The target was the DNA mismatch repair protein MutS from Eubacteriales, possibly a single domain of it.

Target sequence: MLQNPRKTTVEINLHGLTTADAKRKLEQFLSRLPASVTEVIVIHGYHGGQALGNMVRQRLKHPRIRAKILCLNPGETRLLLSPPARPHSK

Starting antibody Fv (heavy chain H:, light chain L:, each numbered sequentially; target residues are unprefixed): VH: QVQLLESGAELARPGASVKLSCKASGYTSTDYEMQWVRQRPGQGLEWIGAIIPLSGSARYSQKFKGKATLTADTSSSTASMQLSSLASEDSAVYYCARLDLDSDYWGQGTSVTVSS VL: DIQMTQSPSSLSASLGGKVTITCKANQDISYYLAWYQHKPGKGPRLLIYYTSNLKSGISSRFSGSGSGRDYSFSISNLEPEDAATYYCLQDYSKSGTFGGGTKLEIK

The predicted pose of the binder on its target:
């Protein structure tokens, strides 16, 4: 009742990780997400530079990513997800 | 060059609704959210809400829940705000804006006048 | 929603002088604070983001600082074009909040 059954938003926090570790963690996270998840809020921060934010917005690639949205909070990037690929015939 | 072009001035009676529009050009609108801000005469700026046009997902400041409804049409690159149950305190200039990271782009403002 | 208290509501200053405006949040906003200038007949414009970063093309006469709940904005070497209303905006939470504004007059 508290969540829209057609839309599920989850968060991942990348603070404290190197750019390489953050990219790997986020890729693995995206690969394991259930089909019901349509959005990810990536918390990467802004303190200490833009390296994590730039990795997420400019270099990260993954088949589930439909769009990368810049929002009001500069320490976050919102990823909109595509539906997972349909299963092949049984 | 980014441009946000807002719809024209509105004159409404108390209790009516109006729909304001904001057409975006000069950037990839599916990569950004759109915010709405108002300024009543002699008052400061008030943040109303924001919408992600690609998903239709919107959020509102607590004051404007039930007052404002945000929508978007990606095919025309147009965001809209409906203001319902208008009262005299809703008379203001309404801006659409793209506010993110180190950037800001503002529409020219739409005047709404609610008169009895 | 996060509340922002901006002070003073108005001030008057001389050309070549310096002014300082403050904003206080009702909770820690971790440097997520921007400063905007708004002149009559024009749209607002961003001057400073993330507490102290100057937007590209904005004069270094504008500066910002702060941490936690307490933030400051200053204009040095005041020029006639600085007459405007200035606003802070917290962009920490998903819903933004403007401060009440400070009207600056240049005498």

All structures and outcomes described here were computed, and none was measured experimentally.

The first variant was H:Asp31→Tyr + H:Leu99→Glu + L:Tyr50→Trp. H:Asp31 shared a backbone hydrogen bond with Leu70, H:Leu99 grazed Cys71 and Leu72, and L:Tyr50 lay against Tyr46 and His47, bonding to the latter's backbone. Together, the replacements were predicted to weaken binding greatly. No reliable complex emerged, so the cause could not be located.

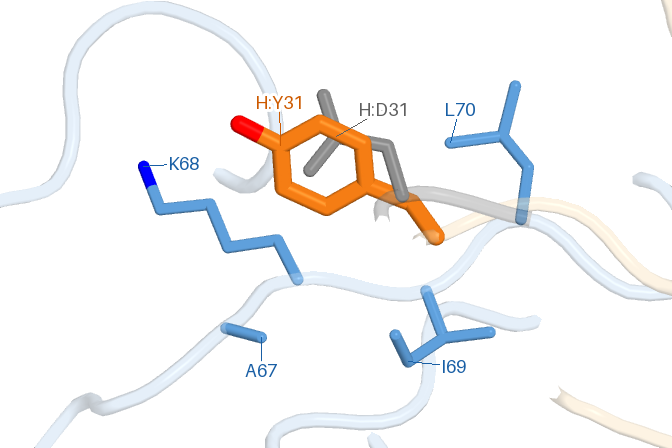
H:Asp31→Tyr overlaid on the earlier pose near Ile69 and Leu70, with the old side chain gray, the new one orange and target residues blue. Throughout, dashed lines are the polar contacts of just the one model drawn; the text goes by what most predictions agree on, which may be fewer bonds.

H:Glu33→Pro altered a CDR-H1 residue that rested on Cys71 and hydrogen-bonded to the backbones of Leu70 and Leu72. The computed outcome was strongly negative for binding, with no dependable pose. Proline lacks both an amide hydrogen and a carboxylate, so it probably could not sustain these bonds.

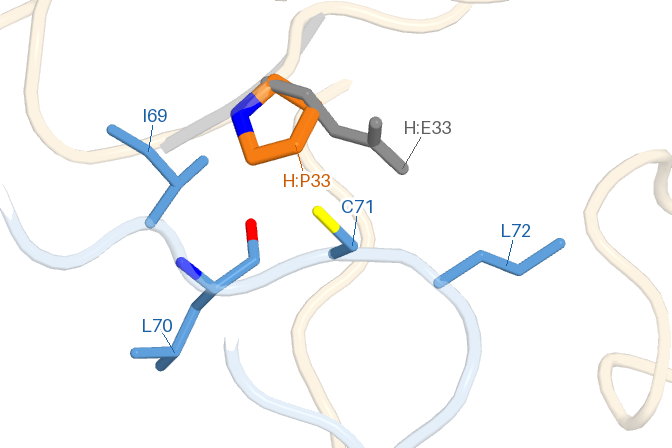
H:Glu33→Pro overlaid on the earlier pose near Leu70, Cys71 and Leu72.

L:Tyr31→Gly removed a CDR-L1 ring that only brushed His47. The variant was predicted to keep about the same affinity and was not retained. Glycine made no lasting contact, and L:Tyr32 gained a hydrogen bond to Tyr46 as L:Asn53 lost one. The ring apparently contributed little.

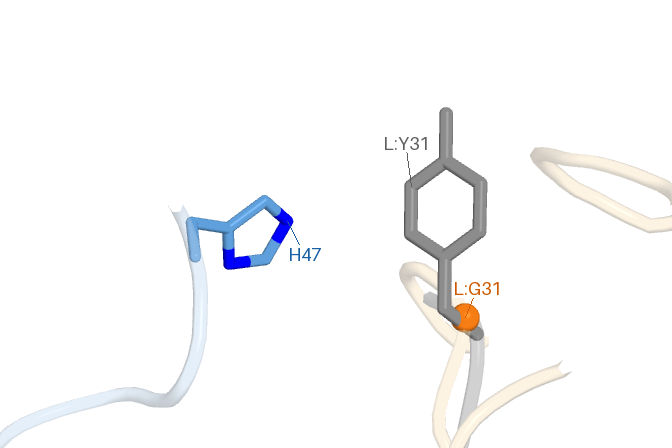
L:Tyr31→Gly beside His47.

H:Ser55→Glu + L:Tyr32→Gly + L:Tyr49→Gln + L:Asn53→Glu came next. H:Ser55 touched Leu80, L:Tyr32 covered Asn73, Pro74 and Gly75, L:Tyr49 leaned on Tyr46, and L:Asn53 hydrogen-bonded to it. This binder was predicted to perform far below the best design so far. H:Glu55 sat near the like-charged Glu39, L:Gly32 and L:Gln49 made only glancing contacts, and L:Glu53 met Tyr46 without the bond. Repulsion and lost packing may both have contributed.

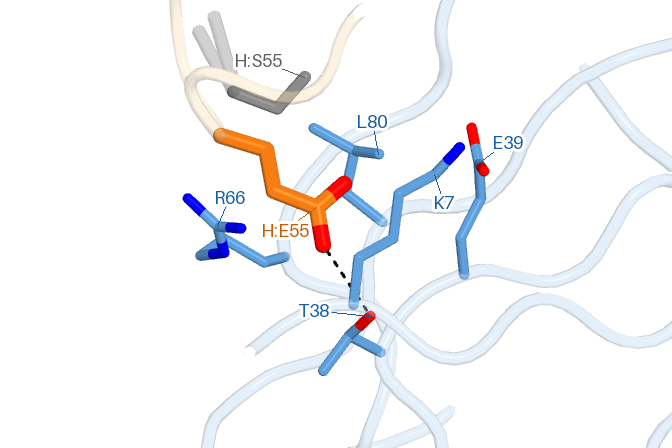
H:Ser55→Glu near Glu39, Arg66 and Leu80.

In H:Asp31→Gln + H:Leu54→Ile + L:Tyr32→Gln + L:Gly96→Asn, the original residues respectively bonded to the Leu70 backbone, engaged Arg66 and Leu80, covered Asn73 through Gly75, and skimmed Leu72. The change seemed to hurt predicted binding severely. Without a trustworthy pose, no single replacement could be blamed.

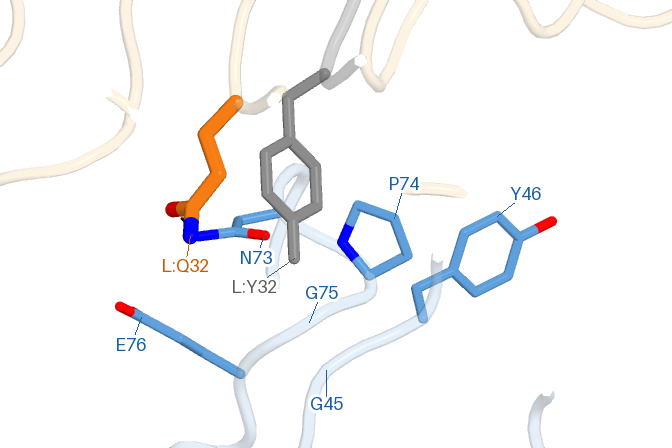
L:Tyr32→Gln near Asn73, Pro74 and Gly75.

L:Tyr92→Asp concerned a CDR-L3 residue whose backbone hydrogen-bonded to Asn73. With aspartate in place, the modelled target was engaged less well than by the best design so far. The bond disappeared, as did packing of L:Tyr32 on Pro74 and L:Asp91 on Leu72. New contacts with His47 and Glu76 apparently did not compensate for this looser hold on the Leu72–Pro74 loop.

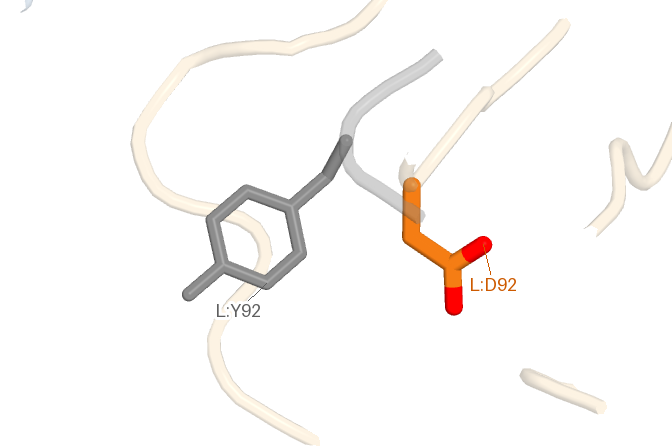
L:Tyr92→Asp, with the old binder overlaid on the new pose and no target residue near enough to draw.

H:Leu101→Phe + L:Tyr49→Phe + L:Lys94→Gln affected contacts with Pro74, Tyr46 and Glu76, respectively, the last a salt bridge near the like-charged Arg78. The set was predicted to weaken binding. H:Phe101 still met Pro74, but L:Phe49 hardly reached Tyr46 and the salt bridge was gone. The missing charge pair or extra bulk in CDR-H3 could have been responsible.

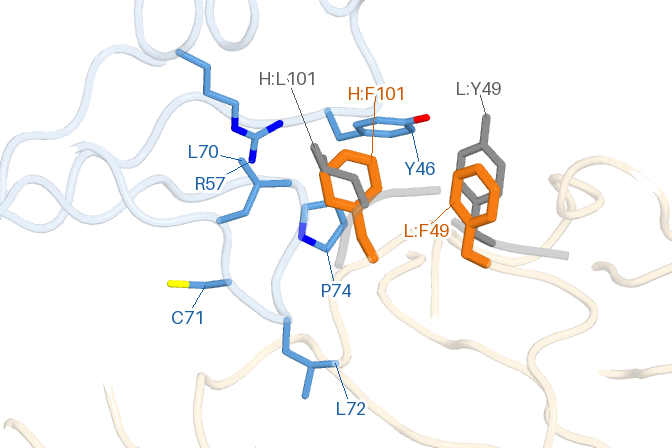
H:Leu101→Phe + L:Tyr49→Phe near Tyr46 and Pro74.

H:Tyr32→Met exchanged the CDR-H1 ring lying on Leu70 for a flexible chain. The computed effect on binding was sharply negative, and no convincing complex formed. Since methionine is also hydrophobic, the ring's shape probably mattered, perhaps by supporting the hydrogen-bonding residues on either side.

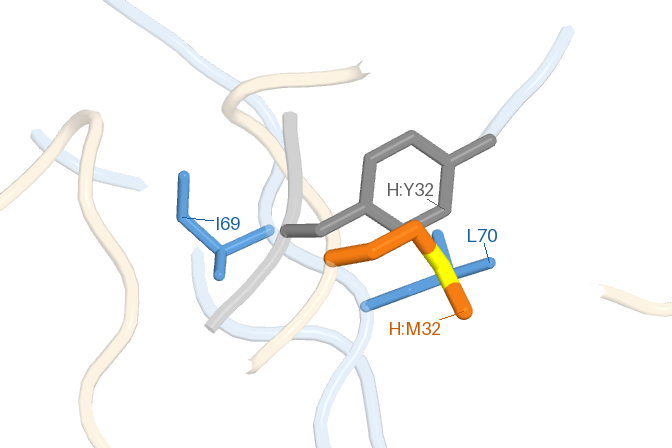
H:Tyr32→Met overlaid on the earlier pose near Ile69 and Leu70.

H:Asp31→Ile + H:Tyr32→Ile + L:Asp91→Met + L:Lys94→Met changed both residues holding Leu70, a contact with Leu72 and the salt bridge to Glu76. The variant was predicted to lose much affinity. Its pose was unresolved, although the result was consistent with a need for the H:Tyr32 ring.

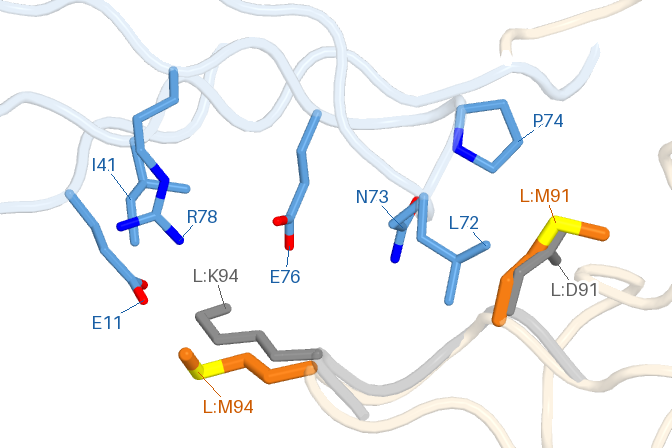
L:Lys94→Met + L:Asp91→Met overlaid on the earlier pose near Leu72, Glu76 and Arg78.

H:Asp31→Pro tested the residue paired with the Leu70 backbone on its own. The binder bearing it underperformed the best design so far in the prediction. Proline settled against Ala67 and the hydrogen bond was lost, suggesting that its constrained backbone could not pair with Leu70.

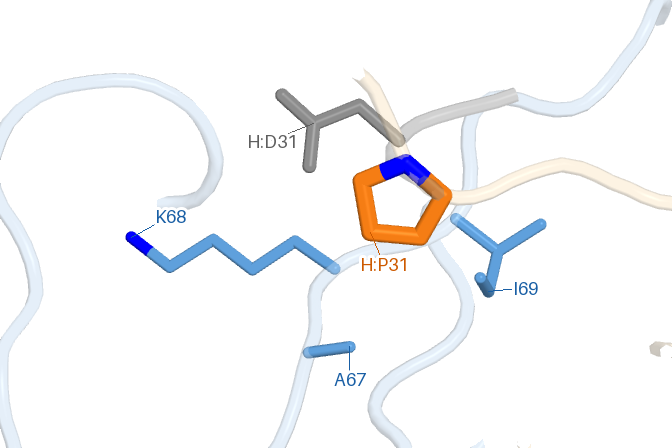
H:Asp31→Pro near Ala67, Lys68 and Ile69.

H:Asp31→Glu + L:Tyr32→Pro + L:Asp91→Ser involved the same bond, the ring over Asn73 through Gly75, and a CDR-L3 contact with Leu72. The change seemed to help predicted binding, and this variant became the best design so far. H:Glu31 preserved the bond, L:Pro32 rested on Asn73, and L:Ser91 touched Leu72 and Asn73, hydrogen-bonding to the latter through its backbone. L:Leu89 also reached Leu72, although L:Asn53 lost its bond to Tyr46. Smaller light-chain residues may have seated the target loop better, but none was tested alone.

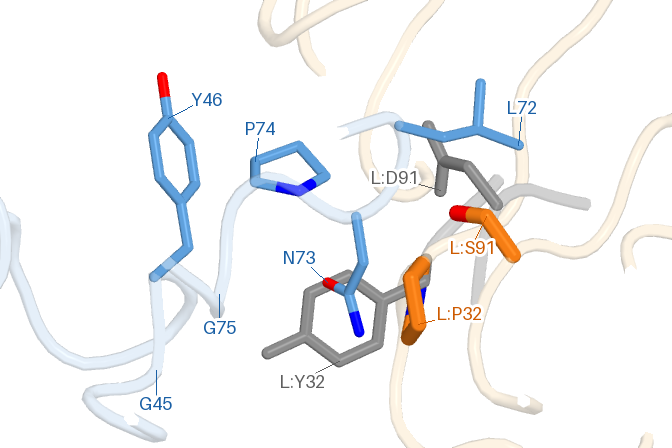
L:Tyr32→Pro + L:Asp91→Ser near Leu72, Asn73 and Pro74.

H:Glu33→Ala + L:Tyr49→Gly + L:Tyr50→Asp + L:Tyr92→Met was built on that design. H:Glu33 held Cys71 and Leu72, L:Tyr49 and L:Tyr50 flanked Tyr46, L:Tyr50 also met His47 and Pro74, and L:Tyr92 now just brushed Asn73. With these replacements, predicted engagement was far poorer, and no credible pose remained. Stripping contacts from both chains at once was a plausible cause.

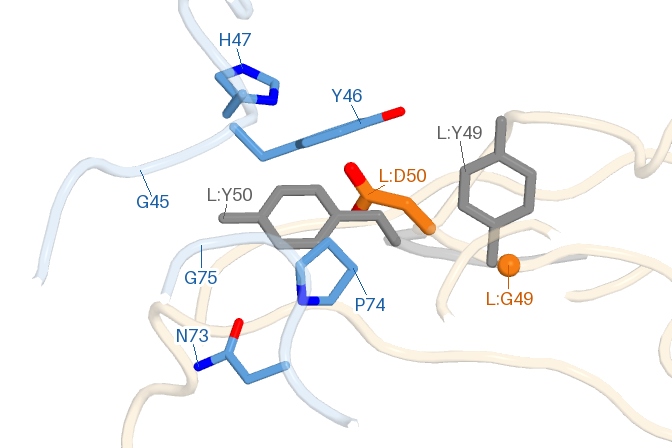
L:Tyr50→Asp + L:Tyr49→Gly overlaid on the earlier pose near Tyr46, His47 and Pro74.

H:Leu101→Gly removed a CDR-H3 side chain that pressed on Arg57, Leu70 and Pro74, at a position whose backbone bonded to Cys71. It was predicted to strengthen binding and was carried forward. Glycine itself made only light contacts, but H:Leu99 gained a backbone hydrogen bond with Leu72, and L:Tyr49 bonded to Tyr46. Less bulk or greater flexibility probably let CDR-H3 align with the target backbone.

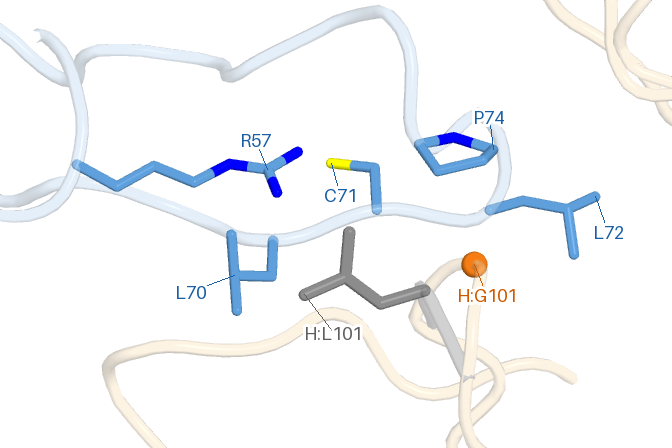
H:Leu101→Gly near Leu70, Cys71, Leu72 and Pro74.

H:Tyr32→Val + H:Arg59→Trp + H:Leu99→Phe + L:Tyr92→Ser followed. The original residues respectively lay on Leu70, sat near the like-charged Arg78, packed against and bonded to Leu72, and grazed Asn73. The computed outcome for binding fell far below that of the best design so far. H:Val32, H:Trp59 and H:Phe99 all touched the target, and H:Ser55 gained a bond to Glu39, but both heavy-chain hydrogen bonds to Leu72 vanished, along with the hold of H:Leu54 on Arg66. The new packing apparently could not make up for those losses.

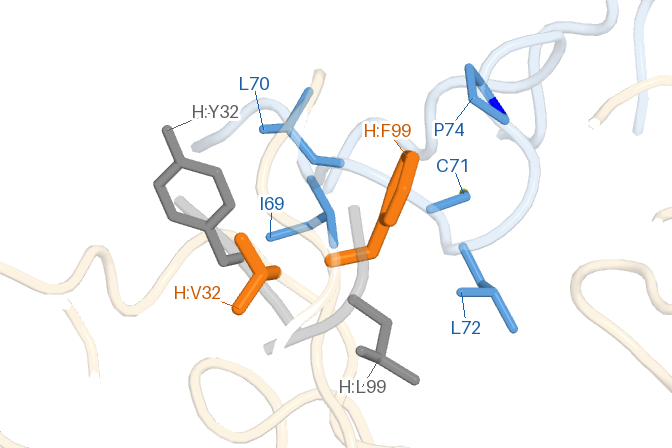
H:Leu99→Phe + H:Tyr32→Val near Leu70, Cys71 and Leu72.

H:Glu31→Asp + H:Asp102→Thr + L:Tyr49→Phe + L:Tyr92→Asp was then evaluated. H:Glu31 paired with Leu70, H:Asp102 had no stable contact, L:Tyr49 touched and hydrogen-bonded to Tyr46, and L:Tyr92 scarcely met Asn73. The variant was predicted to gain affinity and became the best design so far. H:Asp31 kept the backbone bond, while H:Thr102 and L:Phe49 packed on Tyr46. H:Glu33 gained a salt bridge to Arg78, H:Gln35 reached Leu72, and H:Gly101 paired with the Cys71 backbone. Neutral threonine may have suited the Tyr46 ring better than aspartate, although its effect was not isolated. L:Asp92, unfavorable earlier, was perhaps tolerated because L:Ser91 had taken over the bond to Asn73.

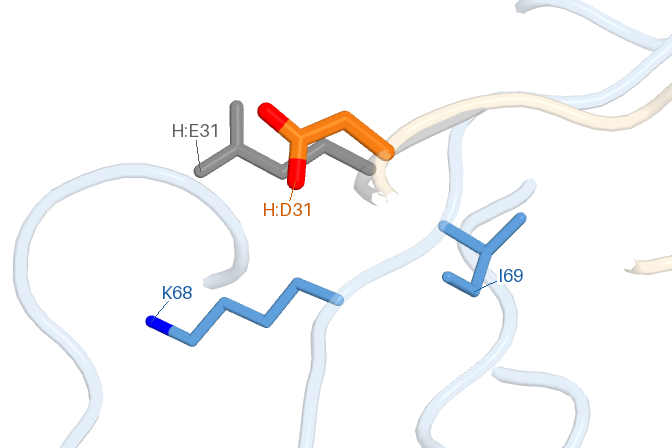
H:Glu31→Asp near Lys68 and Ile69.

In H:Asp31→Val + L:Pro32→Ser + L:Tyr50→Leu + L:Lys94→Gly, H:Asp31 paired with Leu70 and L:Pro32 touched Asn73. L:Tyr50 spanned Gly45, Tyr46, Pro74 and Gly75 and bonded to the Tyr46 backbone, while L:Lys94 now formed a salt bridge with Glu11. This binder was predicted to underperform the best design so far. H:Val31 kept its bond and L:Ser32 bonded to Asn73, but L:Leu50 only packed on Tyr46 and Pro74. The salt bridge and both heavy-chain bonds to Leu72 were lost, which may have added to the cost of the smaller footprint.

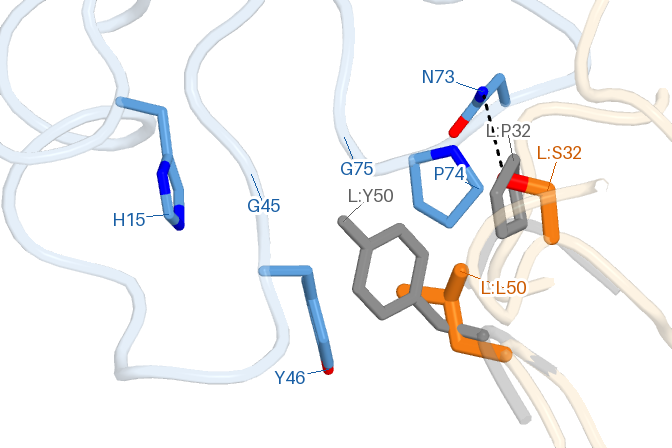
L:Tyr50→Leu + L:Pro32→Ser near Tyr46, Asn73 and Pro74.

The best design overall therefore differed from the start by H:Leu101→Gly + H:Asp102→Thr + L:Tyr32→Pro + L:Tyr49→Phe + L:Asp91→Ser + L:Tyr92→Asp. It was predicted to bind far better, with a confidently modelled interface.

Final sequence: VH: QVQLLESGAELARPGASVKLSCKASGYTSTDYEMQWVRQRPGQGLEWIGAIIPLSGSARYSQKFKGKATLTADTSSSTASMQLSSLASEDSAVYYCARLDGTSDYWGQGTSVTVSS VL: DIQMTQSPSSLSASLGGKVTITCKANQDISYPLAWYQHKPGKGPRLLIFYTSNLKSGISSRFSGSGSGRDYSFSISNLEPEDAATYYCLQSDSKSGTFGGGTKLEIK

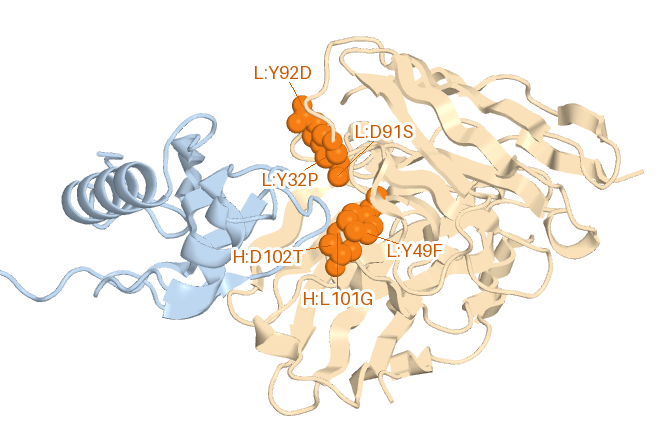
The final complex, with the target pale blue, the binder pale orange and side chains differing from the start as orange spheres.

The predictions favored a binder that followed the target from Leu70 to Asn73 with backbone hydrogen bonds, made by H:Asp31, H:Glu33, H:Leu99, H:Gly101 and L:Ser91. They favored a tyrosine ring at H:32 against Leu70, glycine at H:101, and largely nonpolar packing around Leu72. Compact residues at L:32 and L:91 beside Asn73, and aromatics at L:49 and L:50 with neutral H:Thr102 around Tyr46, were also preferred, though only tested in combinations. At the edges, H:Leu54 covered Arg66 and Leu80, acidic H:Glu33 paired with Arg78, and basic L:Lys94 paired with Glu11. The predictions argued against proline at H:31 or H:33, loss of the H:Tyr32 ring and, less certainly, an acid facing Glu39 or added bulk in CDR-H3.